Biochemist: How does an antibody grip a mostly helical surface where charged side chains crowd around a few hydrophobic ones? That is the problem posed by this site on a Prevotella transglycosylase SLT domain-containing protein.

The target is: MMLAFVSTGANAANENDDFDWSPVVDAIIHVESRGNANARNGQYVGVLQMSPTVVKAVNQILKQKGLKRRFSLADRYSVSKSREMFEIFMSYYNPNNSIEKAIRMWKGGTGYSIRATQKYFRKVMQHIDFD

The starting Fv, numbered sequentially along each chain, is: VH: EVQLVQSGAEVKKPGASVKVSCKASGYTFTRYFMYWVRQAPGQGLEWIGEIYPATGITNFNEKFKSRATLTVDTSTSTAYLELSSLRSEDTAVYYCARHPSGAYWGQGTLVTVSS VL: DIQMTQSPSSLSASVGDRVTITCKASQNIDDDLAWFQQKPGKAPKGLIRSATTLQSGVPSRFSGSGSGTDFTLTISSLQPEDFATYYCQQYDDLPLTFGQGTKVEIK

Folding the sequences together gives this model.
Amino acid sequence: MMLAFVSTGANAANENDDFDWSPVVDAIIHVESRGNANARNGQYVGVLQMSPTVVKAVNQILKQKGLKRRFSLADRYSVSKSREMFEIFMSYYNPNNSIEKAIRMWKGGTGYSIRATQKYFRKVMQHIDFD
Amino acid sequence: EVQLVQSGAEVKKPGASVKVSCKASGYTFTRYFMYWVRQAPGQGLEWIGEIYPATGITNFNEKFKSRATLTVDTSTSTAYLELSSLRSEDTAVYYCARHPSGAYWGQGTLVTVSS
Amino acid sequence: DIQMTQSPSSLSASVGDRVTITCKASQNIDDDLAWFQQKPGKAPKGLIRSATTLQSGVPSRFSGSGSGTDFTLTISSLQPEDFATYYCQQYDDLPLTFGQGTKVEIK
Repeated sequence: MMLAFVSTGANAANENDDFDWSPVVDAIIHVESRGNANARNGQYVGVLQMSPTVVKAVNQILKQKGLKRRFSLADRYSVSKSREMFEIFMSYYNPNNSIEKAIRMWKGGTGYSIRATQKYFRKVMQHIDFD
Repeated sequence: EVQLVQSGAEVKKPGASVKVSCKASGYTFTRYFMYWVRQAPGQGLEWIGEIYPATGITNFNEKFKSRATLTVDTSTSTAYLELSSLRSEDTAVYYCARHPSGAYWGQGTLVTVSS
Repeated sequence: DIQMTQSPSSLSASVGDRVTITCKASQNIDDDLAWFQQKPGKAPKGLIRSATTLQSGVPSRFSGSGSGTDFTLTISSLQPEDFATYYCQQYDDLPLTFGQGTKVEIK
């Protein structure tokens, strides 16, 4: 059983666990790969075009939580595991569940430039449906 | 349930400005781009520009960039298009539309520019 | 700017007919294409997004296909309420551009 903890101020932990990333992830998948689980572009692999750095970050988050589960680089080819890794990543690096930050950060890393990610953000937003 | 309700028809003289409103309901206003399109009588559709309400970021068709202003009021969930220096060829029905890709449109606002 | 060219400009059809409308983009737009229906005196209504995805509440007799530069809207069995003008629109790159429209008339 995976237990998620958020240590910032009292009562903050439950908001991150309940957020539904599916509309955002679906839109990113569409833009990144059109849903092709076998897509490859250099280091970027799978439906989410995930880098090895993201897999390492996810595994570090799991380690900090005291969990033994680890993801492999090959897991990026699995749609379900890629979605799971995205959510783990956002639970740590995006605790306020900002949709804009999620999209820009996926393109530009945790130190993203607003200018450099503007075209990507606009394009992903054209494919989002929260309804 | 999603609705975009626009302000009423306008009659303007050349050189004037017009401001069209688009009040959104039935969804989270700040989560989607809003864009503006016009249609001259008997003609096709022409994209004017777009705004992201959460941050006010805009993109324009260069044809309109010098004369068009897009704003929002997030407290009333209302988007605005202002078009200045009006000419007779600006006579059209002006629409607001919401992503995804124009799933929802306002009813349109006729702007007539005549001397 | 990306030009969108529709064919035909108009057509006449009978209730029950299969109707096909094409849209060509002047460059690759992947699947970033939408289809709209507009009846006289009314706002456009979204039918299809992402080339093939039916918008909510749109009857299943409408379908979209294509990618890259060549796209098709199909009405499998035309109904009386389907007589309208149909537009394609690309949203791959700015400015967003529309086809010139296809008027579908009753025969």

Structural biologist: Every structure and binding outcome here is computed rather than measured. At the start, VH aromatics lie against target Phe121, Met125 and Phe130, while VL aspartates pair with target Arg34 and Lys123.

Biochemist: Is VH Thr55Ser deleterious to binding?

Structural biologist: No, it is predicted to be advantageous and becomes the running best. In CDR-H2, threonine only grazes target Glu100, whereas serine hydrogen-bonds to it, perhaps because the hydroxyl orients more freely without the methyl. VH Arg31 also gains packing on target Ile99, and VL Asp92 a backbone hydrogen bond with target Arg122.

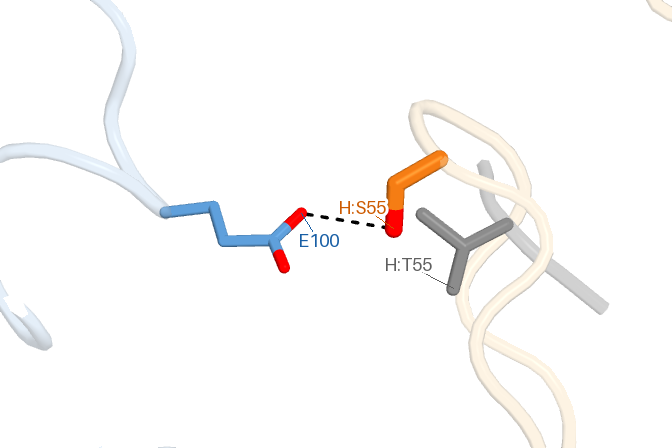
VH Thr55Ser is shown with the old side chain gray, the new one orange and target Glu100 blue. These views use one predicted model apiece and draw its polar contacts as dashes; the text goes by what most predictions agree on, which may be fewer bonds.

Biochemist: Up, down or flat: how does VH Glu50Arg with VL Asp31Glu affect binding?

Structural biologist: Sharply down in the prediction, so neither stays. Beforehand, VH Glu50 lies against target Arg122 and VL Asp31 pairs with target Arg34. The variant cannot be placed reliably, so repulsion between arginines is only a guess.

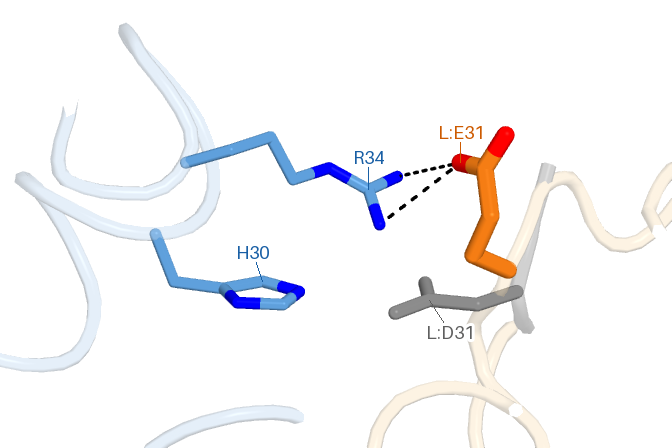
VL Asp31Glu is shown with target His30 and Arg34.

Biochemist: Categorise VL Ser50Thr with VL Leu94Val: affinity-enhancing, reducing or neutral.

Structural biologist: Enhancing, as modelled, and both carry forward. In CDR-L2, serine brushes target His127, and threonine brushes target His30 too. In CDR-L3, valine rests against target Arg122 as leucine does. VH Pro100 loses its packing on target Gln126, so the contacts hardly explain the gain.

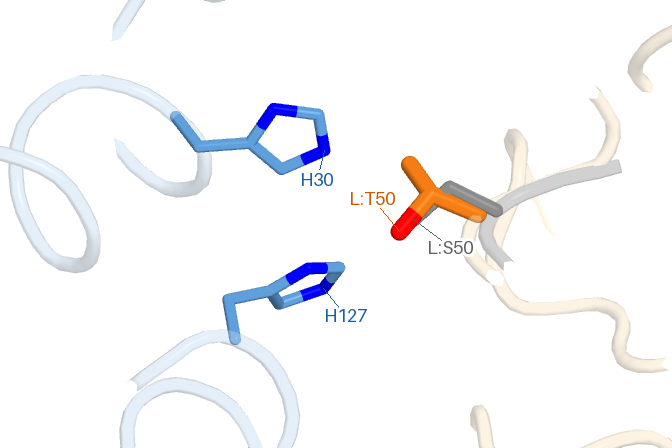
VL Ser50Thr is shown with target His30 and His127.

Biochemist: Does VL Leu96Ser improve recognition of the target?

Structural biologist: No, predicted recognition is about the same, and leucine stays. Either side chain only skims target Arg122, suggesting that this CDR-L3 position contributes little directly.

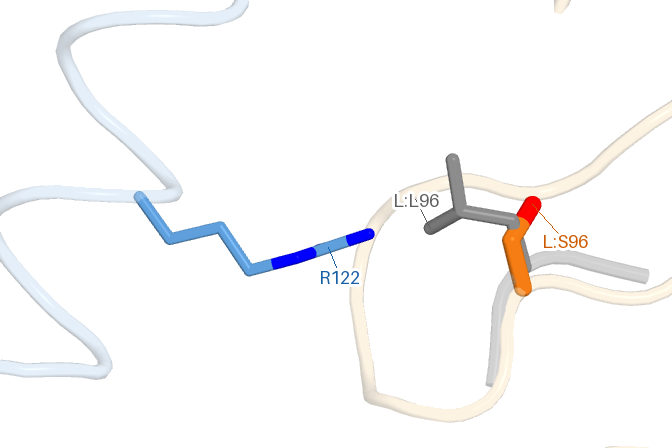
VL Leu96Ser is shown with target Arg122.

Biochemist: Is binding lost with VH Tyr27Val plus VH Ser55Ala?

Structural biologist: Yes, predicted binding declines steeply, and the pair is dropped. Neither residue at VH 27 steadily touches the target, while alanine at VH 55 lacks the hydroxyl that bonds to target Glu100. That loss is a plausible cause, though removing the tyrosine could also unsettle CDR-H1.

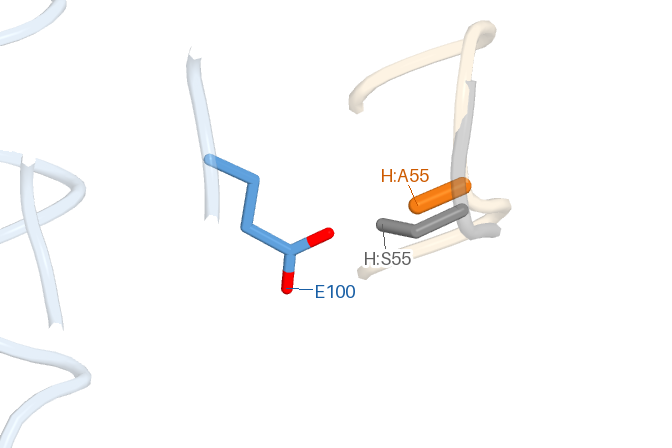
VH Ser55Ala is shown with target Glu100.

Biochemist: Do VH Glu50Met and VL Asp92Ser make this a better binder?

Structural biologist: No, a worse one by prediction, so the running best stands. Methionine packs against target Arg122, which glutamate only grazes in the running best. Serine trades a salt bridge to target Lys123 for hydrogen bonds. VL Asp93 gains a bridge to target Arg122, but VH His99 loses its bond to target Gln126. Removing two acids beside basic residues may be the cost.

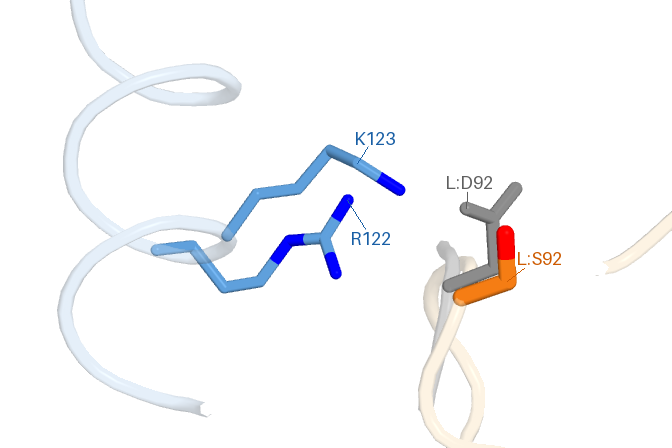
VL Asp92Ser is shown with target Arg122 and Lys123.

Biochemist: Is VH Tyr104Arg deleterious?

Structural biologist: No, it is computed to be neutral and is not kept. Neither residue at this CDR-H3 position makes lasting contact with the target.

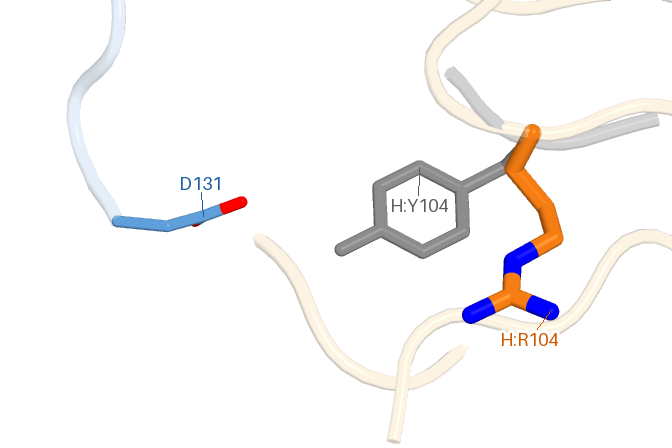
VH Tyr104Arg is shown with target Asp131.

Biochemist: Up, down or flat for VH His99Ala with VL Leu96Ala?

Structural biologist: Up, by prediction, and both join the running best. In CDR-H3, histidine packs against and hydrogen-bonds to target Gln126. Alanine scarcely reaches it, but neighbouring VH Pro100 now packs there. VL 96 still just skims target Arg122. Smaller side chains may let the loops settle differently, though neither substitution can take sole credit.

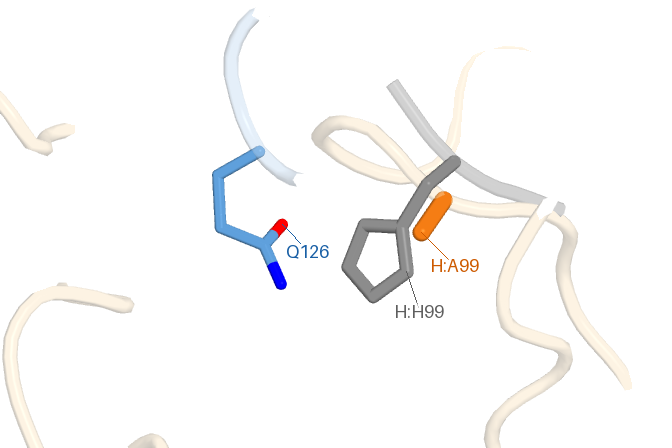
VH His99Ala is shown with target Gln126.

Biochemist: How would you categorise VH Tyr32Ala with VL Asp31Gln?

Structural biologist: Affinity-reducing in the model, so both are discarded. The CDR-H1 tyrosine packs against target Phe130 and bonds to its backbone, whereas alanine merely brushes target Met125. In CDR-L1, glutamine loses the bond to target His30 and replaces the salt bridge to target Arg34 with a hydrogen bond and packing. Either loss could outweigh a new bond from VL Thr50 to target His127.

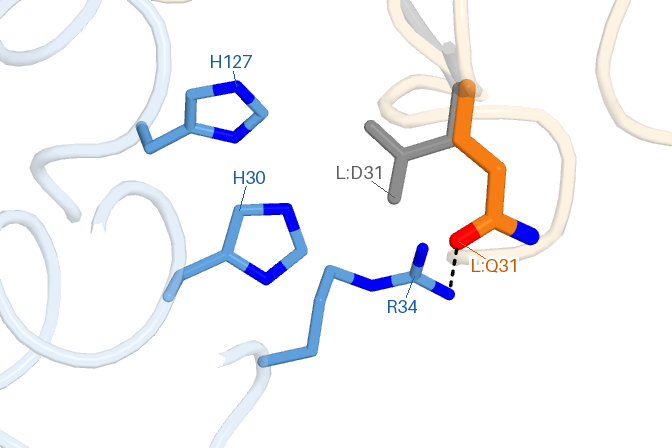
VL Asp31Gln is shown with target His30, Arg34 and His127.

Biochemist: Does VL Tyr91Gly confer improved recognition?

Structural biologist: No, computed recognition is essentially unaffected, and tyrosine stays. The ring's packing on target Gln126 disappears, but the backbone hydrogen bond with target Arg122 survives, so this CDR-L3 ring seems dispensable.

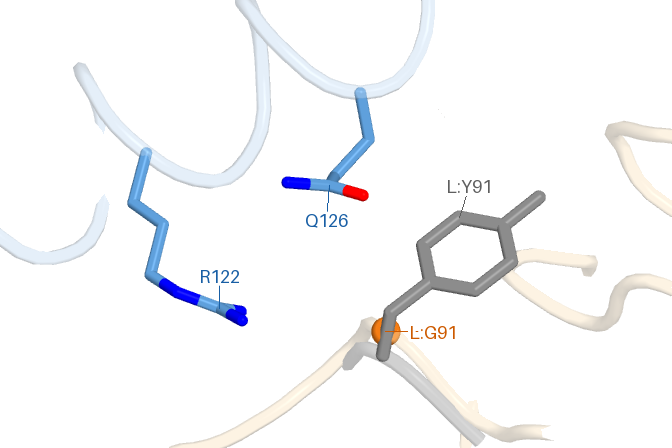
VL Tyr91Gly is shown with target Arg122 and Gln126.

Biochemist: Is binding lost with VH Tyr32Asp plus VH Ile57Gly?

Structural biologist: Yes, modelled binding falls a long way, and neither is kept. Aspartate still touches target Phe130 but loses the bond to its backbone. Glycine gives up isoleucine's light contacts with target Glu100, Arg104, Ile114 and Gln118, and adjacent VH Thr58 loses its backbone bond to that glutamine. An acid near target Asp129 and Asp131, or a looser CDR-H2, could be responsible, despite a new bridge from VL Arg49 to target Asp129.

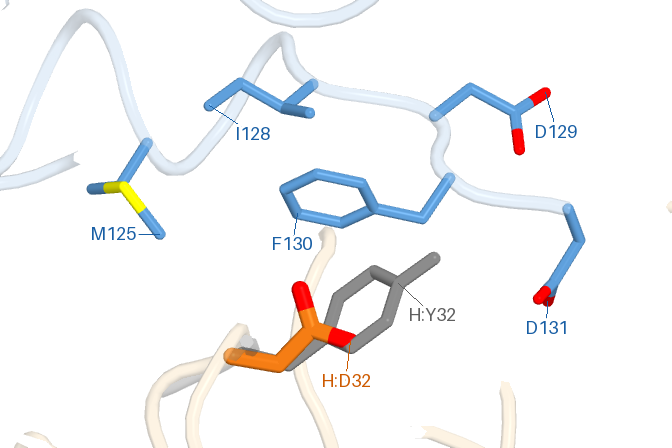
VH Tyr32Asp is shown with target Met125, Ile128, Asp129, Phe130 and Asp131.

Biochemist: Does VL Asp93Asn make a better binder?

Structural biologist: No, it is predicted to be much the same and is left out. Both residues only brush target Lys119 and Arg122, so this CDR-L3 charge appears unimportant. A new hydrogen bond from VH Tyr32 to target Asp131 brings no evident benefit.

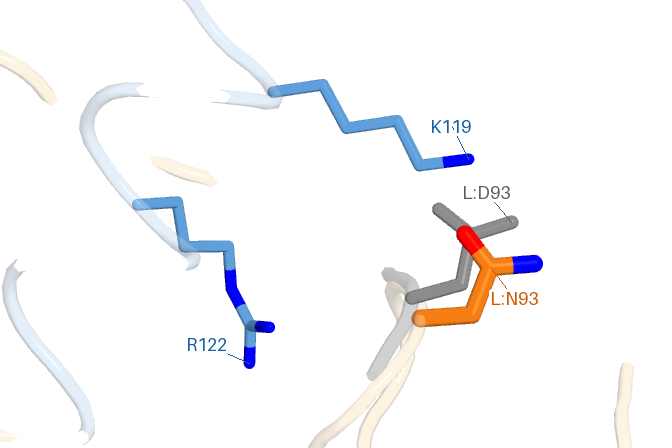
VL Asp93Asn is shown with target Lys119 and Arg122.

Biochemist: Is VH Phe33Leu with VL Tyr91Lys deleterious?

Structural biologist: Yes, severely so in the prediction, and the running best holds. In CDR-H1, leucine keeps phenylalanine's contact with target Met125 but loses target Phe121. Lysine preserves tyrosine's contacts, yet brings positive charge near target Arg122. VH Pro100 also shifts from target Gln126 to Asp129, and VL Asp32 loses its bond to target His127. Poorer packing and repulsion may both contribute.

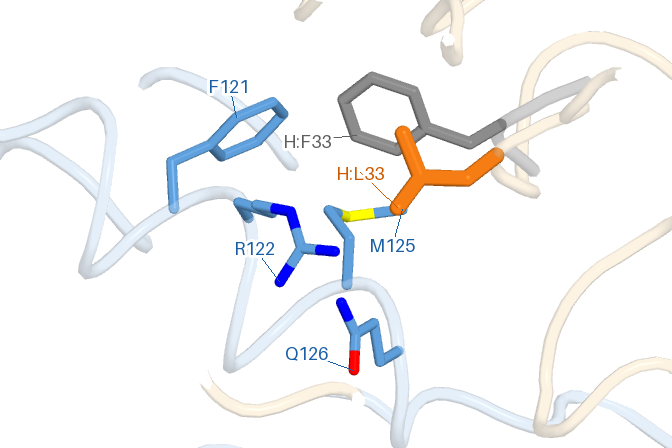
VH Phe33Leu is shown with target Phe121, Arg122, Met125 and Gln126.

Biochemist: Up, down or flat for VL Tyr91Asp?

Structural biologist: Down, as computed, so tyrosine remains. Aspartate replaces the backbone bond to target Arg122 with a salt bridge and adds a hydrogen bond to target Gln126, while VH Thr58 loses its backbone bond to target Gln118. Since glycine is tolerated here, those backbone bonds may matter more than an extra charge pair.

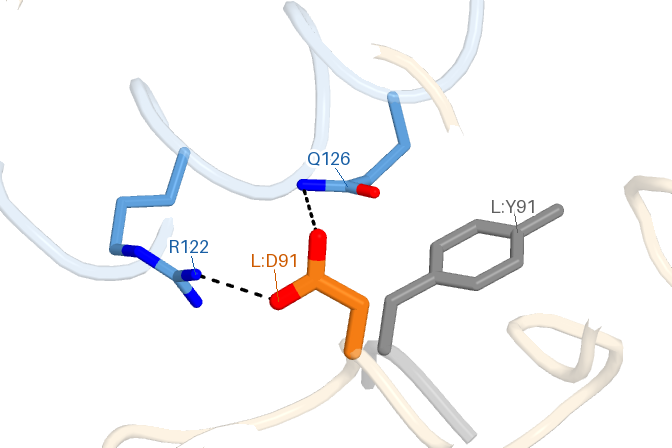
VL Tyr91Asp is shown with target Arg122 and Gln126.

Biochemist: Which category fits VH Glu50Ile with VL Asp93Ser?

Structural biologist: Strongly affinity-reducing, by prediction, and neither is adopted. In the running best, this CDR-H2 glutamate packs against target Arg122 and forms a salt bridge with it, whereas isoleucine makes no stable contact. The backbone bonds from VH Thr58 and VL Tyr91 also go. Serine keeps aspartate's glancing contacts, and asparagine is tolerated there, so losing the glutamate is the likelier cause, though unproven.

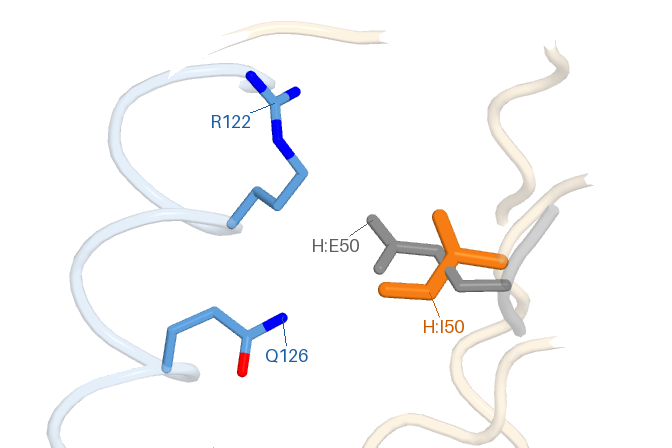
VH Glu50Ile is shown with target Arg122 and Gln126.

Biochemist: Which design is best overall?

Structural biologist: The one carrying VH Thr55Ser and His99Ala with VL Ser50Thr, Leu94Val and Leu96Ala. It is predicted to bind far better than the start, with a confidently modelled interface.

Its sequence is: VH: EVQLVQSGAEVKKPGASVKVSCKASGYTFTRYFMYWVRQAPGQGLEWIGEIYPASGITNFNEKFKSRATLTVDTSTSTAYLELSSLRSEDTAVYYCARAPSGAYWGQGTLVTVSS VL: DIQMTQSPSSLSASVGDRVTITCKASQNIDDDLAWFQQKPGKAPKGLIRTATTLQSGVPSRFSGSGSGTDFTLTISSLQPEDFATYYCQQYDDVPATFGQGTKVEIK

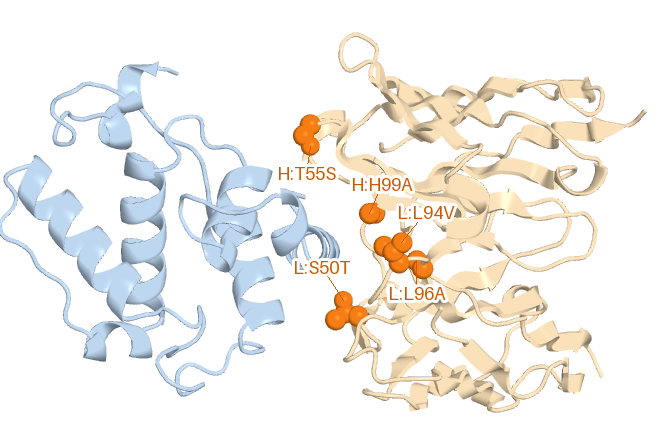
The final complex is shown with the target pale blue, the binder pale orange and side chains that differ from the start as orange spheres.

Biochemist: What does this target want from a binder?

Structural biologist: The predictions favor aromatics on its hydrophobic residues: VH Tyr32 on target Phe130, and VH Phe33 and Tyr52 on target Phe121 and Met125. They favor acids facing its bases: VH Glu50 at target Arg122, VL Asp31 at target Arg34, and VL Asp30, Asp32 and Asp92 at target Lys123. VH Arg98 supplies the opposite pairing with target Asp131.

They also favor a small hydroxyl at VH 55 for target Glu100 and, on evidence from paired substitutions, threonine at VL 50 and compact side chains at VH 99, VL 94 and VL 96. They argue against charge at VL 91, disturbing the backbone bonds to target Gln118 and Arg122, and removing the VH 32 and 33 rings or the salt-bridging acids, although most of those warnings also rest on pairs.